The target was a ketosteroid isomerase-like protein from Nonomuraea fuscirosea: MSDDEVRHLFQTVDTFDPDAFAKLLAEDVTMVFGNAEPMVGREAVADGLRAFYATIGGLRHRIVRHWRVGADSIAETEVTYRRLDGKDVSAAAVTIWRTRDDGLISDYRIFIDLAPLYATT

The starting binder was a nanobody, numbered here sequentially along its chain: QVQLVESGGGSVQPGGSLRLSCVVSGYTFKILAMGWFRQVPGKGLEWVSGIPSFPGYTYYADSVKGRFTISQDNAKNTVYLQMNSLKPEDTAMYYCAAAVYFRPTRGGYDYWGKGTQVTVSS

This is the structural model for those sequences.
């Protein structure tokens, strides 16, 4: 896994386009976002991202560092979300994804504390 | 087409509570998110709270965190806004809104109710 491939993944995510991101995924992909119920299938992922993105104004990742272990890639990032009230909130995140031999992603897991975005008190 | 009808507004003294309801009906397209907005006379539309169908967590503007709670009852096709510890600055017309079509620019909410008035005054 090159720095360019990791950068391309997050550049695709940062386009705020669920369909563009879904093209990177295997048809039977599993995606986990924090503690939410897993999404299974490319279309389910695109639908879930459309729903989440409807409640925010955008996002941007800063890659802190990354590793590769076999077919798994791991990236530590800082993600900044634009809230609909116009405020930006940032969270630390770790994304782990598995790439098949054909280059498509079959598993995509985001470990994140969403408190800055969803804080309830 | 999705139709949204708000109810539950009214007048209350500071510190009081109200529960707004929004009944959702119409076309059966998947709803991406439900939200509450408000408009104070002389000001623009302000987002208050939202709940996306995924990841299913609730969102709140800073001005209402800890006082307002959004919830859904899918069996009744109804979204609620429980408003506690109301303040005079919460006086506004409250609108329920639904996001159905994703748009990367300017707000994702496509359908709006006609609103219900909340007035907080002594």

The site combined helices, strands and loops. The nanobody's CDR2 lay against a largely hydrophobic stretch of the target that included Phe33, Phe52, Thr55 and Tyr118. CDR1 and CDR3 met the helix carrying target Arg50 and Ala54, while the framework faced Arg83, Leu84 and Asp85. Every structure here was computed, and every verdict on binding is a prediction drawn from those structures, not a measurement. Each variant was compared with its parent, the best design up to that point.

The first replacement was G108T in CDR3, where the glycine only grazed target Ala54. Next to the parent, this variant was predicted to bind better, and it became the new parent. Thr108 found no steady partner, although binder Tyr57 picked up target Thr120. Threonine restricts the backbone more than glycine and may have steadied the loop, but the contacts offered no direct explanation.

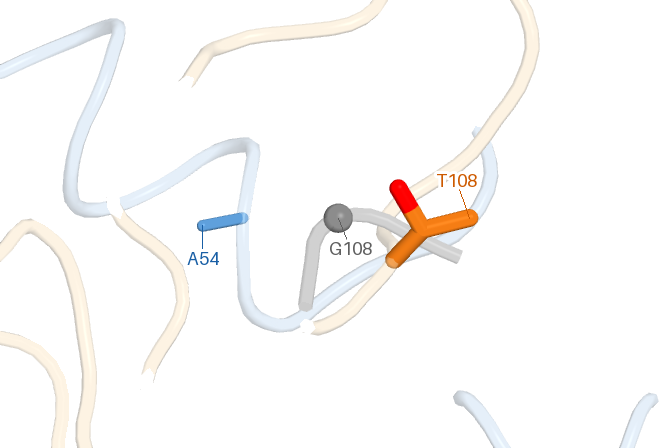
G108T beside target Ala54, with the old side chain in gray, the new one in orange and target residues in blue. Throughout, dashed lines are the polar contacts of just the one model drawn; the discussion ignores those that don't recur across predictions.

F102R and G107K came together in CDR3. Phe102 had rested against target Phe16, Pro18, Arg50 and Tyr53, and Gly107 had shared a backbone hydrogen bond with target Ile56. With these replacements, the complex was predicted to form far less readily. Arg102 only brushed Arg50, and Lys107 had no lasting contact. A positive charge probably suited that mostly nonpolar patch poorly, especially beside another arginine, though the lost hydrogen bond could also have mattered.

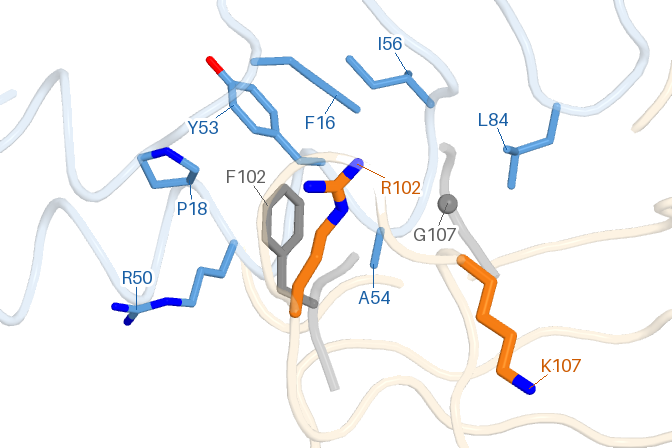
F102R and G107K with target Phe16, Pro18, Arg50, Tyr53 and Ile56.

The next variant paired P52W with F102M, changing a CDR2 proline that touched target Thr55 and Tyr118 along with the same phenylalanine. In the model, it looked like a much worse binder than the parent. It could not be placed reliably on the target. Tryptophan may have been too bulky, or methionine a poor substitute for a flat ring.

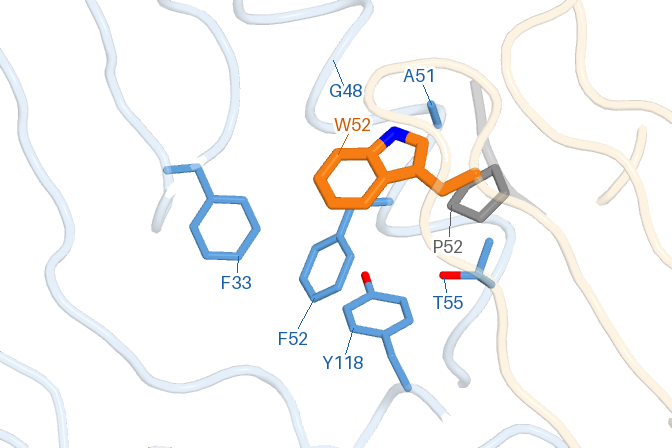
P52W among target Phe33, Ala51, Phe52, Thr55 and Tyr118.

F102Y added only a hydroxyl to the ring lying against target Phe16, Pro18, Arg50 and Tyr53. Predicted binding was far weaker than the parent's. Tyr102 kept those neighbors and even hydrogen-bonded to the backbone of Phe16, but binder Pro52 lost target Tyr118 and binder Tyr57 lost target Thr120. Accommodating the hydroxyl may have nudged the whole nanobody, so an extra hydrogen bond was no guarantee of a better interface.

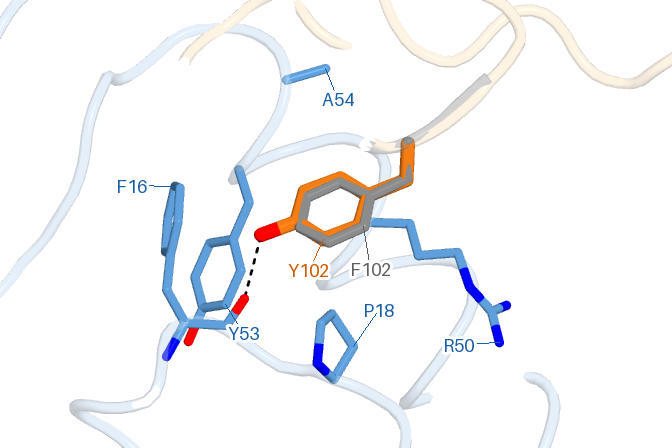
F102Y with target Phe16, Pro18, Arg50 and Tyr53.

P52I changed only the binder proline that met target Thr55 and Tyr118. The complex was expected to form much less readily, and no dependable binding arrangement emerged. Isoleucine is also nonpolar, so proline's compact ring, or its hold on the shape of CDR2, was probably what counted. That would fit the tryptophan variant too.

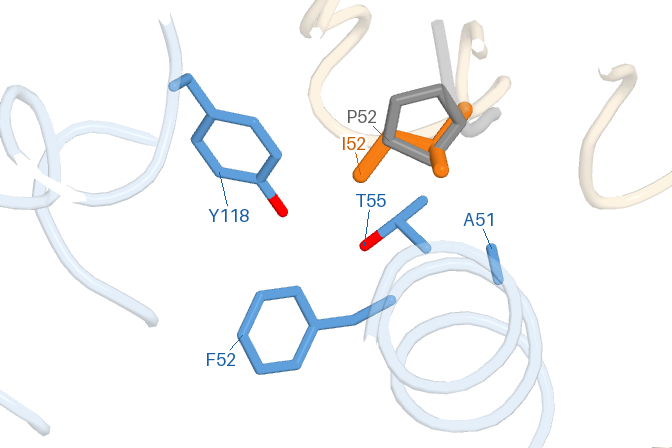
P52I near target Ala51, Phe52, Thr55 and Tyr118.

F102V put a small, branched side chain in place of the ring spanning the target's Phe16 patch. This variant looked far worse than the parent as a predicted binder. Val102 reached only Arg50, apparently too short to cover the rest, and new framework contacts elsewhere did not compensate.

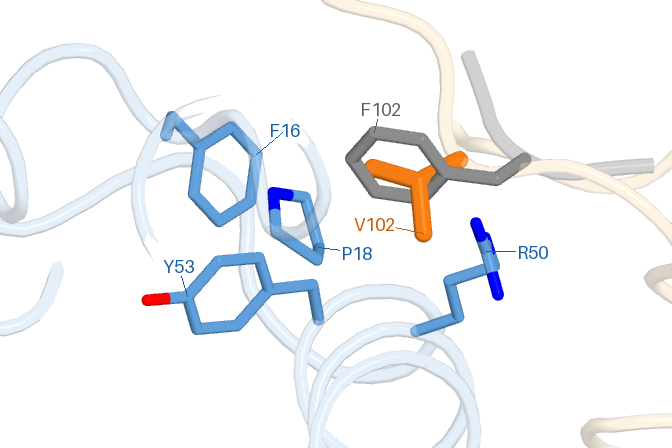
F102V facing target Phe16, Pro18, Arg50 and Tyr53.

F102I set a somewhat larger branched residue against the same patch. Compared with the parent, it was computed to bind far worse, and its position on the target was uncertain. Hydrophobicity alone seemed insufficient here: the patch apparently favored the reach and flat face of an unadorned phenyl ring.

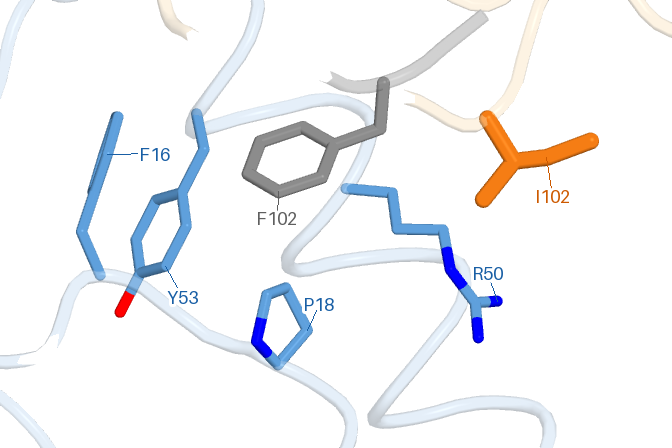
F102I laid onto the earlier design's pose, with target Phe16, Pro18, Arg50 and Tyr53.

F54L in CDR2 arrived with P104H in CDR3. Binder Phe54 had nestled among target Phe33, Ala36, Met39 and Gly48, its backbone hydrogen-bonded to target Phe52, while Pro104 just reached target Phe16. The predicted complex formed far less readily, with no trustworthy placement of the nanobody. Leucine may have underfilled the ring's space, but removing the proline could equally have disturbed CDR3.

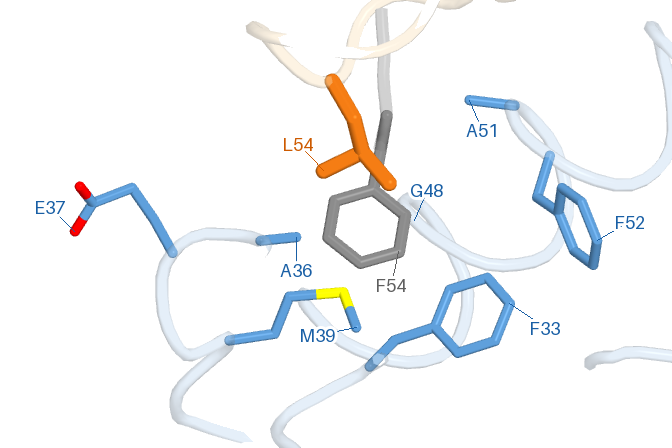
F54L among target Phe33, Ala36, Met39, Gly48 and Phe52.

Y57H and P104G altered a CDR2 tyrosine lying on target Leu114, Tyr118 and Thr120, and the proline at the edge of target Phe16. The model made this look like a worse binder than the parent. His57 retained only Tyr118, Gly104 still skimmed Phe16, and both CDR2 prolines lost target Tyr118. A smaller, more polar ring or a looser CDR3 could have been responsible.

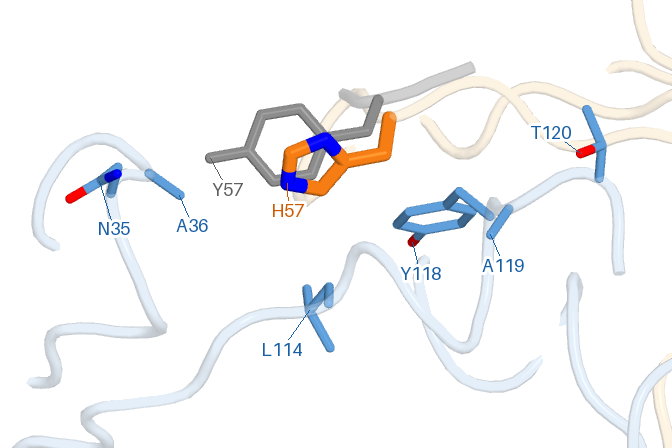
Y57H with target Leu114, Tyr118 and Thr120.

Y57F and F102Y removed a hydroxyl from the ring on target Leu114, Tyr118 and Thr120 and added one to the ring on the Phe16 patch. Against the parent, predicted binding fell sharply. Phe57 kept Leu114 and Tyr118, while Tyr102 again hydrogen-bonded to the Phe16 backbone. Since F102Y had already done badly alone, this said little about Y57F.

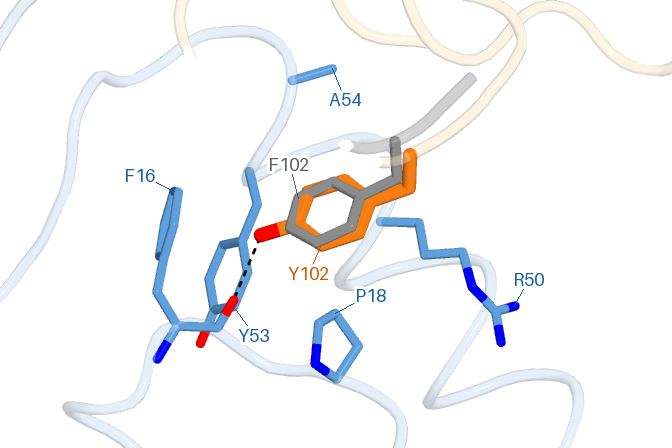
F102Y beside target Phe16, Pro18, Arg50, Tyr53 and Ala54.

G107P and Y109F both fell in CDR3. Gly107 had its backbone hydrogen bond to target Ile56, and Tyr109 lightly touched target Ala54 and Leu84. With this pair, the complex was predicted to form more readily, and the variant became the parent. Pro107 gave up the hydrogen bond but settled against target Gly57 and Leu84, while Phe109 stayed peripheral. Added nonpolar contact and a stiffer loop may have helped, though neither replacement was tested alone.

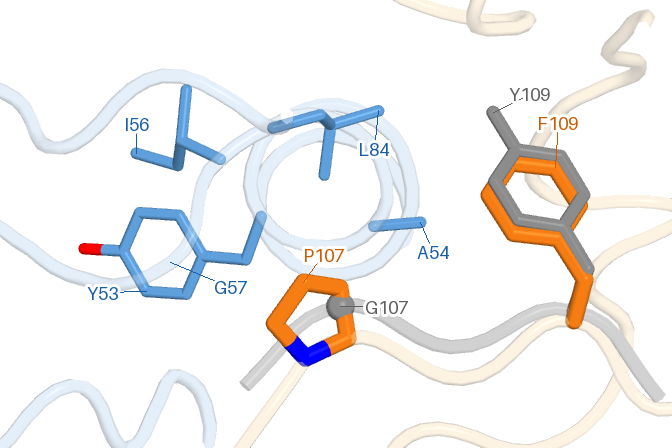
G107P and Y109F near target Ala54, Ile56, Gly57 and Leu84.

L32W in CDR1 was combined with Y59M in CDR2. Leu32 had covered target Arg50, Ala51 and Ala54. Tyr59 in this parent touched target Thr55, Arg83, Leu84, Leu117 and Tyr118, and hydrogen-bonded to the backbones of Thr55 and Leu84. The variant looked like a far weaker binder in the prediction. Trp32 lay on target Asp47 and Arg50, away from the alanines, and Met59 kept nonpolar contacts but neither hydrogen bond. Either loss could have been costly.

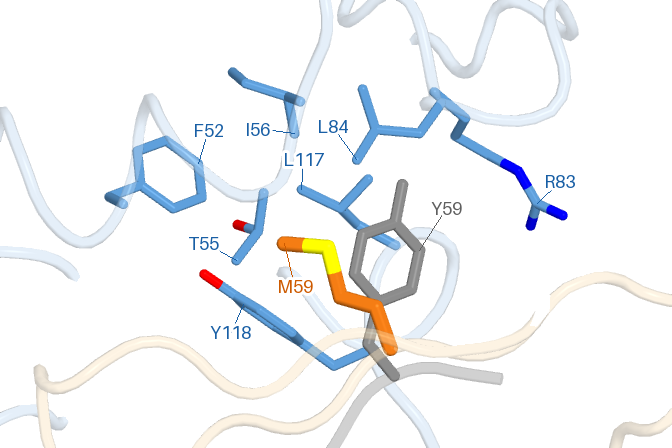
Y59M with target Phe52, Thr55, Ile56, Leu84, Leu117 and Tyr118.

F102Y and F109Y added hydroxyls to the ring on the target's Phe16 patch and to the one skirting target Ala54 and Leu84. Next to the parent, modelled binding was much worse. Tyr109 remained marginal, while Tyr102 made its usual backbone hydrogen bond and binder Pro52 again lost target Tyr118. The resemblance to the lone F102Y variant suggested that position 102 was enough to explain it.

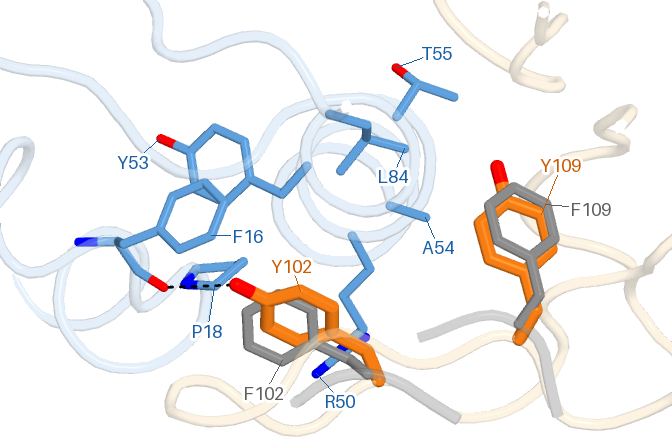
F102Y and F109Y with target Phe16, Pro18, Arg50, Tyr53, Ala54 and Leu84.

P55M and Y59V changed a CDR2 proline touching target Phe33, Phe52 and Tyr118, and the tyrosine bridging target Thr55 and Leu84. The complex was computed to form far less readily. Val59 held only Tyr118, and Met55 moved onto target Phe33, Ala36, Met39 and Gly48, while binder Phe54 lost Phe33 and Ala36. The loop seemed to have shifted, with methionine crowding out its neighbor, although the blame could not be divided.

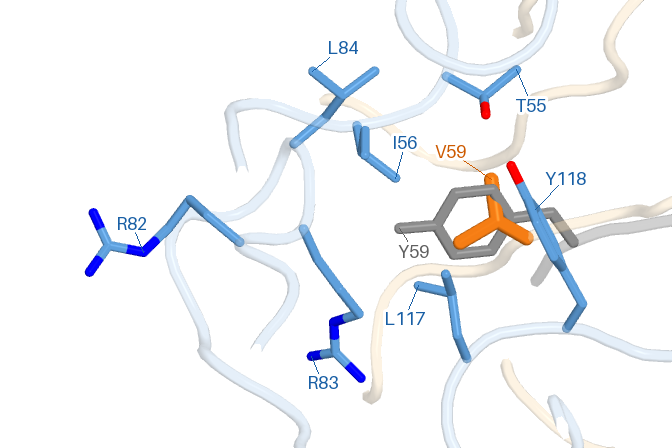
Y59V with target Thr55, Arg83, Leu84, Leu117 and Tyr118.

Y59D put an acid in place of that same bridging tyrosine. It looked like a worse binder than the parent in the model. Asp59 formed a salt bridge with target Arg83 and still touched Tyr118, but lost both backbone hydrogen bonds and the remaining packing. Like methionine and valine, it apparently could not supply tyrosine's combination of a broad ring and a polar tip.

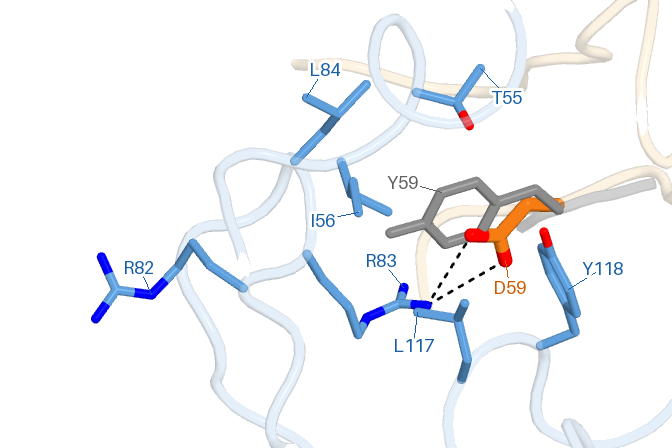
Y59D with target Thr55, Arg83, Leu84, Leu117 and Tyr118.

The best design overall carried G108T, G107P and Y109F, and was predicted to bind far better than the start, with a confidently modelled interface: QVQLVESGGGSVQPGGSLRLSCVVSGYTFKILAMGWFRQVPGKGLEWVSGIPSFPGYTYYADSVKGRFTISQDNAKNTVYLQMNSLKPEDTAMYYCAAAVYFRPTRPTFDYWGKGTQVTVSS

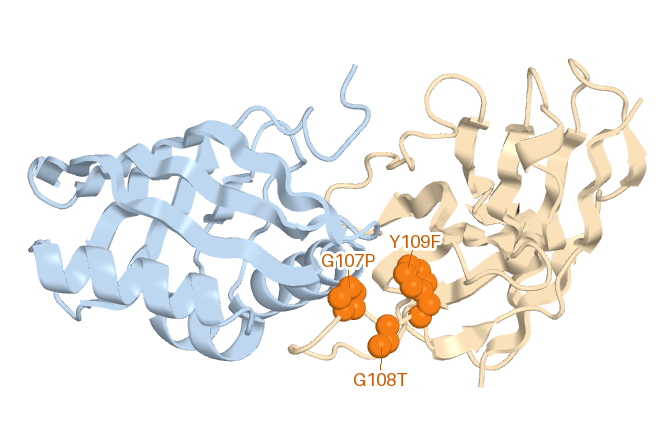
The final complex, with the target in pale blue, the binder in pale orange and the side chains that differ from the start as orange spheres.

For this target, the predictions favored a few closely fitted rings. The clearest preferences were for binder Phe102 on target Phe16, Pro18, Arg50 and Tyr53, compact Pro52 against target Thr55 and Tyr118, and Tyr59 linking the backbones of target Thr55 and Leu84. Binder Phe54, Pro55 and Tyr57 covered the hydrophobic surface around target Phe33 and Tyr118, and Leu32 sat on the helix. These seemed worth keeping, though they were only changed in pairs. Unchanged salt bridges flanked them, from binder Lys30 to target Asp47 and from binder Asp62 to target Arg83 and Lys87.

The predicted gains came at the lightly engaged end of CDR3, with threonine at 108 and the pairing of Pro107 and Phe109. The models argued against a hydroxyl, a charge or an aliphatic side chain at 102, larger residues at 52, and trading the ring at 59 for a salt bridge.